A tryptophan on a helix, beside a tyrosine and a phenylalanine, marks the site that this nanobody faces on its target, a DUF4375 domain-containing protein from Paenibacillus.

Target sequence: MLTKIKEEELMYDNIAWICIMPFILKIQGKSMETKFDLYWKLNDGQRGLYMFYSYHNHTKSIFEFFWFAFYFMSEVRSWIGLKNGMSFFNEPEIINIYEELETLIESKYKSVDGTWLKASPSDIEKDKELFVSVNKLYIRYNTQVPHTIKEMNSYIRNHKEEFIEFE

Starting nanobody: QVQLVESGGGLVQAGDSLRLSCAASGRTFDLIVMGWFRQAPGKERERVASILVNGGRTDYADSVKGRFTISRDNAKRTLYLQMNTLKPEDTAVYYCAAIDSQYRTYWGQGTQVTVSS

Backbone model:
Amino acid sequence: MLTKIKEEELMYDNIAWICIMPFILKIQGKSMETKFDLYWKLNDGQRGLYMFYSYHNHTKSIFEFFWFAFYFMSEVRSWIGLKNGMSFFNEPEIINIYEELETLIESKYKSVDGTWLKASPSDIEKDKELFVSVNKLYIRYNTQVPHTIKEMNSYIRNHKEEFIEFE
Amino acid sequence: QVQLVESGGGLVQAGDSLRLSCAASGRTFDLIVMGWFRQAPGKERERVASILVNGGRTDYADSVKGRFTISRDNAKRTLYLQMNTLKPEDTAVYYCAAIDSQYRTYWGQGTQVTVSS
């Protein structure tokens, strides 16, 4: 499955999003089974874009950055997919951020027996130490993301047959 | 890490039933979802049914709902597809598929199902 684009779109700064957007929009609000159906059919590069943007689109605030990380780790169990995707694109710095965020959240919300405690977005407001730690990661994340997107764009432009079909 | 092998395909008449099996071997305790896909000649591979390993929730394509039943035997590490009231349009190669907790994907080799009118 490839995304159909116009030739001029290949050089757009958001080409990585353009390549995966049709798939994400098609499954938003759908069941986990439907989302797994898509994931099975994607290639490794598309899976990397899918995982990255599925999380990144929910990082417009520190509260979302924290809450959706917890959600991806505890509820949907898909956090490893983000790391695998960024490994495909050879993006170690964002993987380090994902791993530090995972360690932080697990230390606070994952019991010794592997069960998850309940978290809410407001936990950051109530816990100064948590807020400081998450905020350091959020600043690093926002600093790193433009570089990561640039590298994914470059990969796509050098491997067009994996992502796109020209109209 | 996981090998999937389908069996139970064959040639049947319209209205017949058929049961597909998928034997899973390797690190099968690590699976989070399993499913059946099919591919008819000249068509894209499509999902038929899926089952979550935890909780057992199932989902079906509209074209097979009420006729097909997906199930899993954890002790035997086997996925099943019970196909009732088969139609010529069910003719396809049927694939077993899985996703593990590391989000790796696995496919079987496929088994042919042919439904004659």

All structures and outcomes here are computed, not measured. Numbering runs sequentially along each chain, and every swap is in the binder. At the start, binder Val33 and Ile99 lie against target Phe36 and Trp40, while binder Tyr103 meets target Phe36, Tyr39 and Ser78.

How do isoleucine in place of Val33 and methionine in place of Tyr106 affect recognition of the target?

Prediction: Recognition improves, and this becomes the baseline. In CDR1, Ile33 keeps the contacts with target Phe36 and Trp40, perhaps fitting more snugly with its extra carbon. In CDR3, Met106 grazes target Trp40, whereas tyrosine had no lasting contact.

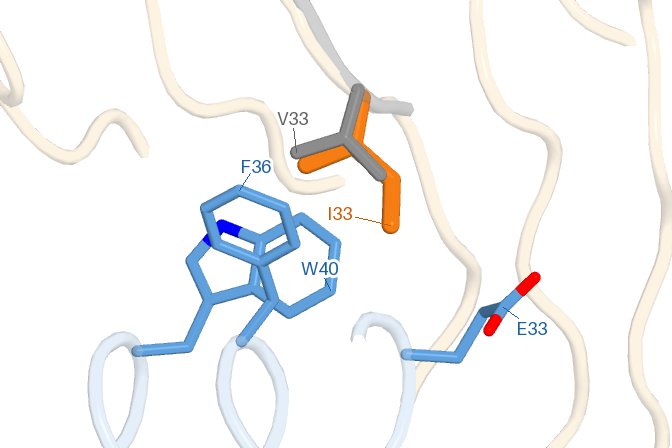
Isoleucine (orange) in place of Val33 (gray), with target Glu33, Phe36 and Trp40 in blue. Throughout, dashed lines are the polar contacts of just the one model drawn; the description keeps to bonds found in a majority of the models.

Phenylalanine in place of Leu52: keep or toss?

Prediction: Keep; binding improves. This CDR2 leucine touches only target Glu33 in the baseline, while the ring also reaches Phe36. Aromatic packing may outweigh the loss of a salt bridge between binder Arg47 and target Asp37.

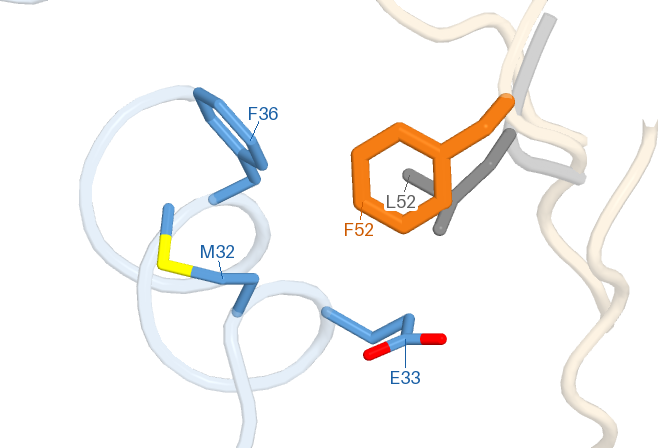
Phenylalanine in place of Leu52, with target Met32, Glu33 and Phe36.

Briefly, what do valine in place of Ile33, glutamate in place of Met34 and threonine in place of Ser50 do to binding?

Prediction: They impair it severely, so the baseline stays. Contacts explain little: Val33 still meets target Phe36 and Trp40, and the other two positions remain marginal. Position 34 usually points into a nanobody's core, where a charge could be costly.

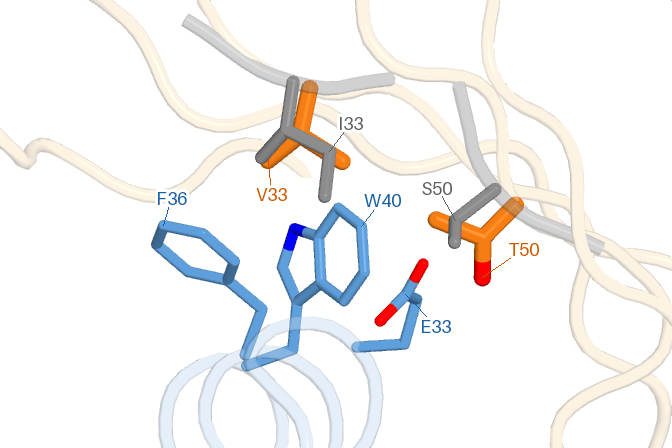
Valine in place of Ile33 and threonine in place of Ser50, with target Glu33, Phe36 and Trp40.

What happens to recognition with aspartate in place of Ser101, tryptophan in place of Tyr103 and leucine in place of Thr105?

Prediction: It improves, and all three CDR3 swaps carry forward. Ser101 only brushed target Ile80, whereas Asp101 forms a salt bridge with target Arg77. Trp103 adds contacts with target Met32, Lys35 and Met51, keeping the hydrogen bond to Val76's backbone but losing one to Tyr39. Leu105 still rests on target Trp40 and Arg47, without threonine's hydrogen bond. The whole binder also shifts, and no single swap can claim the gain.

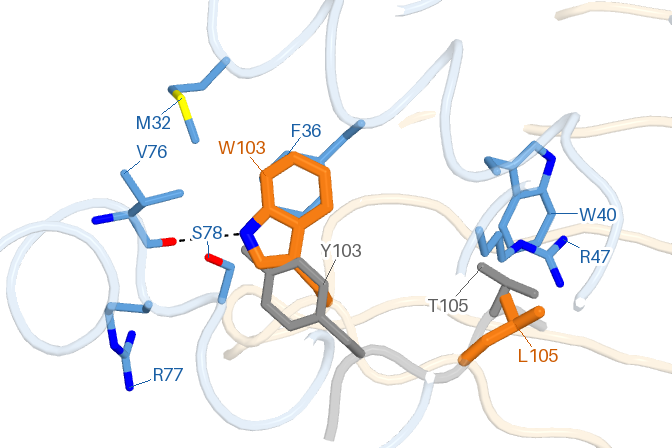
Tryptophan in place of Tyr103 and leucine in place of Thr105, with target Met32, Phe36, Trp40, Arg47 and Val76.

Leucine in place of Phe52, asparagine in place of Asp101 and tyrosine in place of Trp103: keep or toss?

Prediction: Toss; binding worsens greatly. Leu52 loses target Asp37, Asn101 loses the salt bridge, and Tyr103 gives up target Met32, Lys35, Met51 and Val76. The smaller side chains at 52 and 103 probably leave the site underfilled.

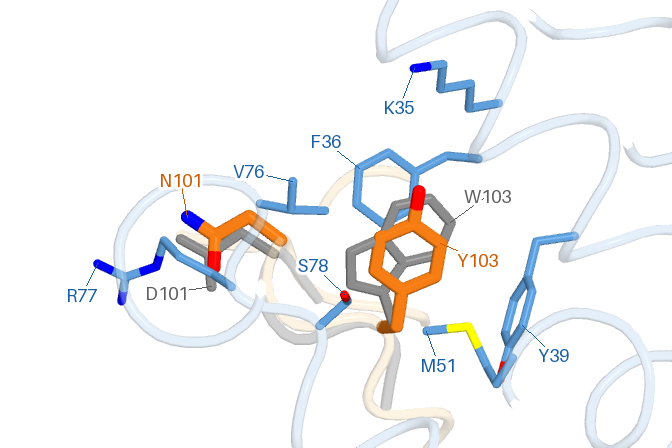
Tyrosine in place of Trp103 and asparagine in place of Asp101, with target Lys35, Met51, Val76 and Arg77.

In short, how does binding respond to valine in place of Ile32, isoleucine in place of Val53 and leucine in place of Asp101?

Prediction: It hardly changes, and the baseline stays. Position 32 in CDR1 still touches target Phe36, and position 53 in CDR2 remains out of contact. Leu101 cannot pair with target Arg77, suggesting that the salt bridge is dispensable.

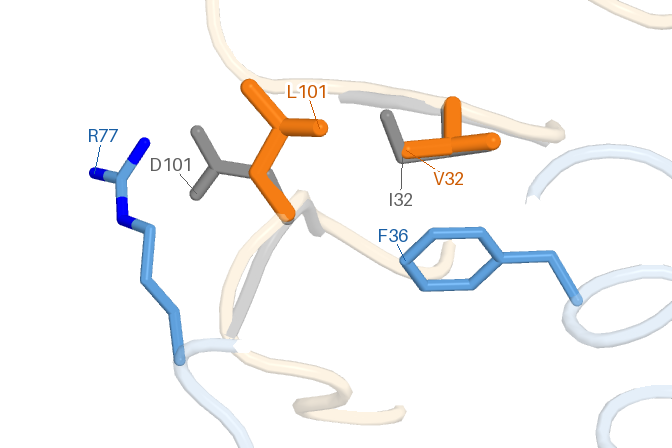
Leucine in place of Asp101 and valine in place of Ile32, with target Phe36 and Arg77.

How does valine in place of Ile32, on its own, affect recognition?

Prediction: Recognition looks essentially the same, and isoleucine stays. Both branched side chains lean on target Phe36, so the extra carbon seems to matter little here.

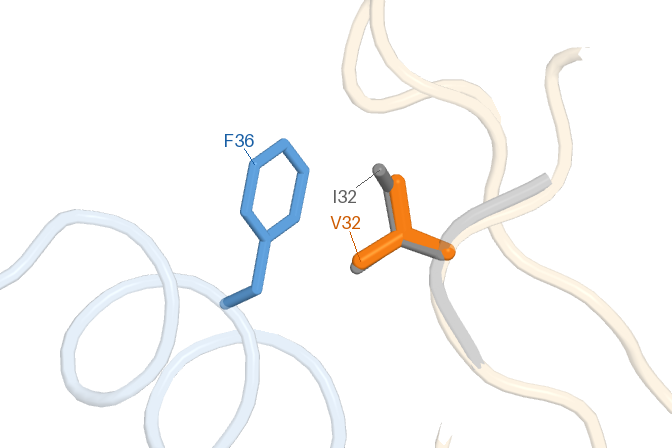
Valine in place of Ile32, with target Phe36.

Valine in place of Ile33: keep or toss?

Prediction: Toss; binding worsens. Isoleucine spans target Phe36, Asp37 and Trp40, but valine reaches only Trp40. This lone swap supports the idea that the longer side chain helped in the first step.

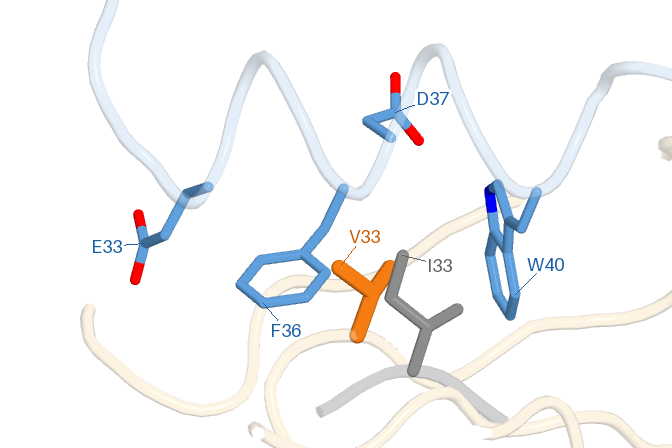
Valine in place of Ile33, with target Phe36, Asp37 and Trp40.

Briefly, what do alanine in place of Ser50, asparagine in place of Asp59 and glutamate in place of Asp100 do to binding?

Prediction: They impair it severely and are dropped. The variant cannot be placed reliably, so its contacts are unknown. In the baseline's CDR2, Ser50 meets target Trp40 and Asp59 pairs with target Lys41, while Asp100 in CDR3 skims target Phe36. Losing the charge at 59 is one possible cause.

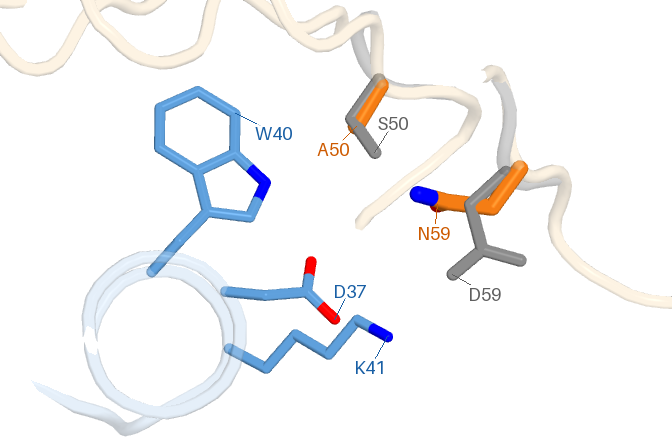
Asparagine in place of Asp59 and alanine in place of Ser50, overlaid on the baseline's pose, with target Asp37, Trp40 and Lys41.

What happens to recognition with aspartate in place of Ile32 and glycine in place of Asp59?

Prediction: It suffers badly, and the baseline stays. No trustworthy arrangement of the complex emerges. A charge replaces the nonpolar contact with target Phe36, and glycine cannot form the salt bridge to target Lys41; either could be responsible.

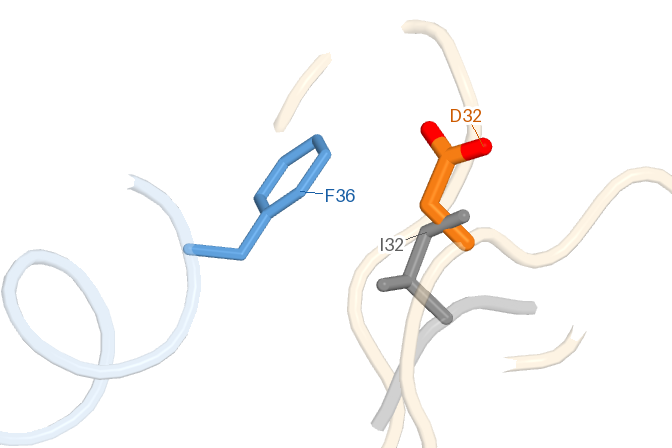
Aspartate in place of Ile32, with target Phe36.

Tyrosine in place of Ile32: keep or toss?

Prediction: Toss; binding worsens. Tyrosine keeps target Phe36 and adds Glu33, so more contact need not help. Binder Glu44 now lies near target Glu161 and Glu162, and repulsion there may contribute.

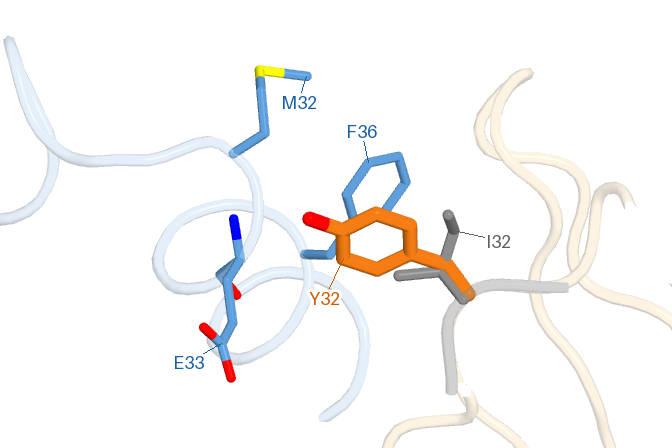
Tyrosine in place of Ile32, with target Met32, Glu33 and Phe36.

In short, how does binding respond to valine in place of Ile32 and serine in place of Gly55?

Prediction: There is no appreciable effect, and neither is kept. Valine again preserves the contact with target Phe36. Ser55 in CDR2 just brushes target Glu33, where glycine had no regular partner.

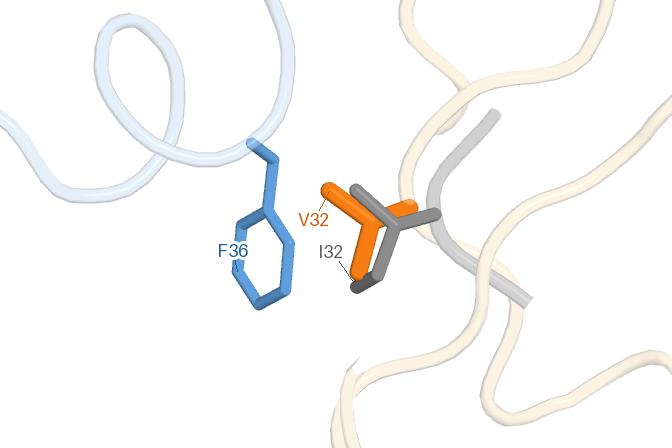
Valine in place of Ile32, beside target Phe36.

How do leucine in place of Ile33, leucine in place of Ile99 and serine in place of Asp101 affect recognition?

Prediction: It looks much the same, so the baseline stays. Leu33 loses target Asp37 but holds Phe36 and Trp40, and Leu99 in CDR3 covers the same aromatic rings as isoleucine. Ser101 trades the salt bridge with target Arg77 for a hydrogen bond.

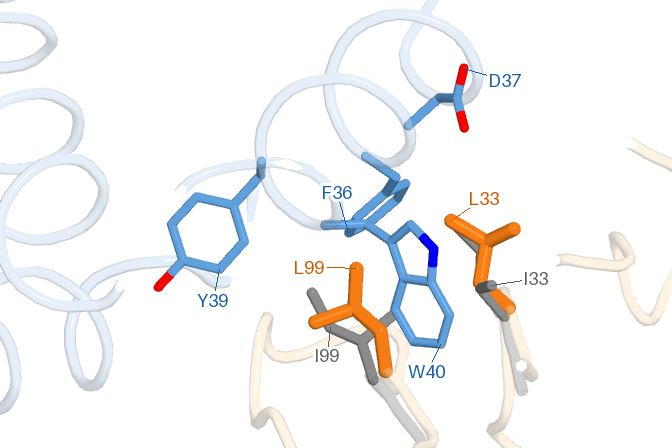
Leucines in place of Ile99 and Ile33, with target Phe36, Asp37, Tyr39 and Trp40.

Serine in place of Phe29, leucine in place of Ile99 and tyrosine in place of Met106: keep or toss?

Prediction: Keep all three; binding improves. The contacts do not show why. Position 99 lies against target Phe36, Tyr39 and Trp40 as before, and neither position 29 in CDR1 nor position 106 engages the target consistently, before or after.

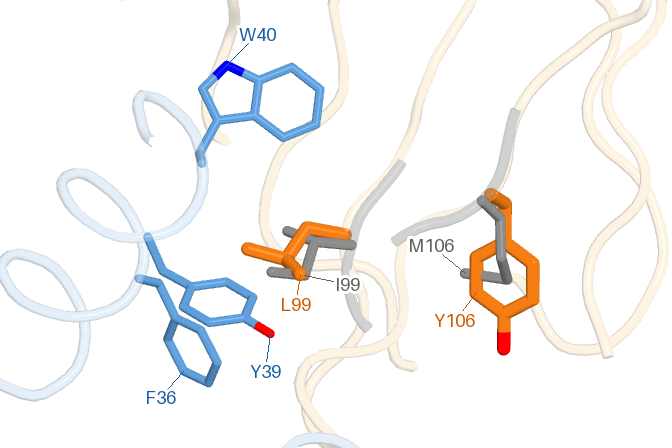
Leucine in place of Ile99 and tyrosine in place of Met106, with target Phe36, Tyr39 and Trp40.

Briefly, what do threonine in place of Ser50, valine in place of Leu99 and tyrosine in place of Trp103 do to binding?

Prediction: They impair it severely and are discarded. With no dependable placement, the new contacts are unknown. Shrinking both 99 and 103 plausibly weakens the packing around target Phe36 and Tyr39, though threonine beside target Trp40 may also hurt.

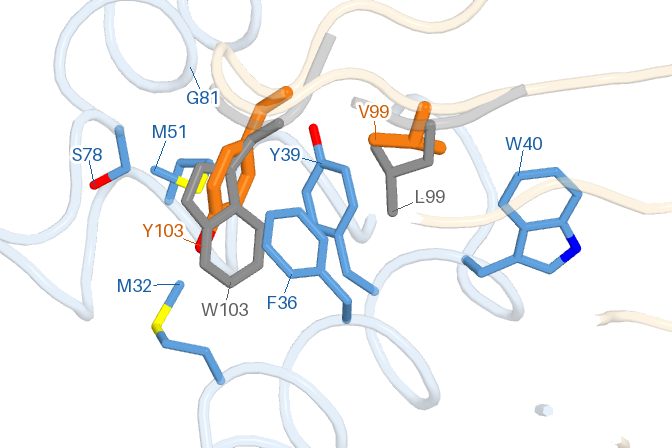
Tyrosine in place of Trp103 and valine in place of Leu99, with target Met32, Phe36, Tyr39, Trp40 and Met51.

What happens to recognition with glycine in place of Leu99, asparagine in place of Asp101 and tyrosine in place of Trp103?

Prediction: It suffers badly, and the baseline stays. Again the binder's position is uncertain. Glycine removes a side chain from the target's aromatic patch, and asparagine removes the charge facing target Arg77. Every return to Tyr103 fares badly, which suggests that tryptophan matters, although that swap never occurs alone.

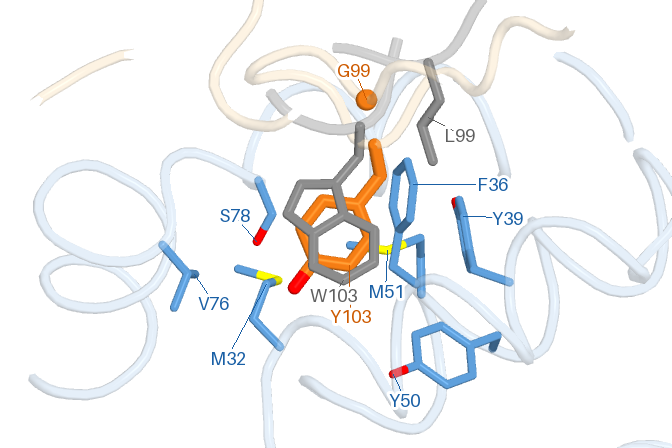
Tyrosine in place of Trp103 and glycine in place of Leu99, with target Met32, Phe36, Tyr39, Met51 and Val76.

The best design overall differs from the start by Ser29, Ile33, Phe52, Leu99, Asp101, Trp103 and Leu105. It has a confidently modelled interface and is predicted to bind far better.

Final nanobody: QVQLVESGGGLVQAGDSLRLSCAASGRTSDLIIMGWFRQAPGKERERVASIFVNGGRTDYADSVKGRFTISRDNAKRTLYLQMNTLKPEDTAVYYCAALDDQWRLYWGQGTQVTVSS

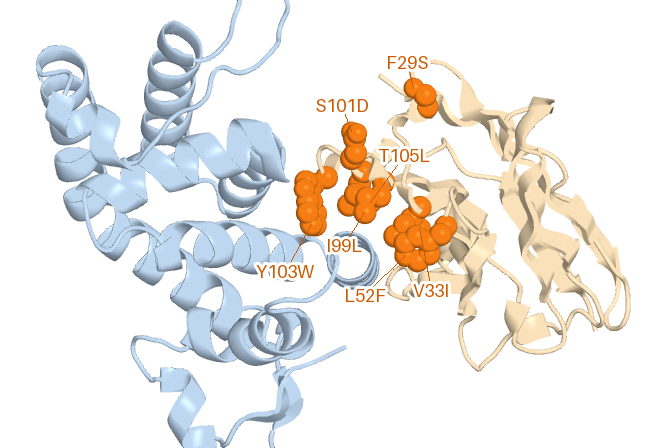
The final complex, with the target pale blue, the binder pale orange and side chains that differ from the start as orange spheres.

The predictions favor a binder that covers target Phe36, Tyr39 and Trp40 with nonpolar side chains: isoleucine or valine at binder position 32, isoleucine over valine at 33, and leucine at 99 and 105. They also favor phenylalanine at 52, tryptophan at 103 reaching toward target Met32 and Met51, and aspartate at 59 opposite target Lys41. Single swaps support the choices at 32, 33 and 52, while the rest are inferred from combined changes. Binder position 101 appears tolerant. Avoid tyrosine at 32 and, more tentatively, a charge at 32 or 34, replacing Ser50, neutralizing Asp59, or shrinking the side chains at 99 and 103.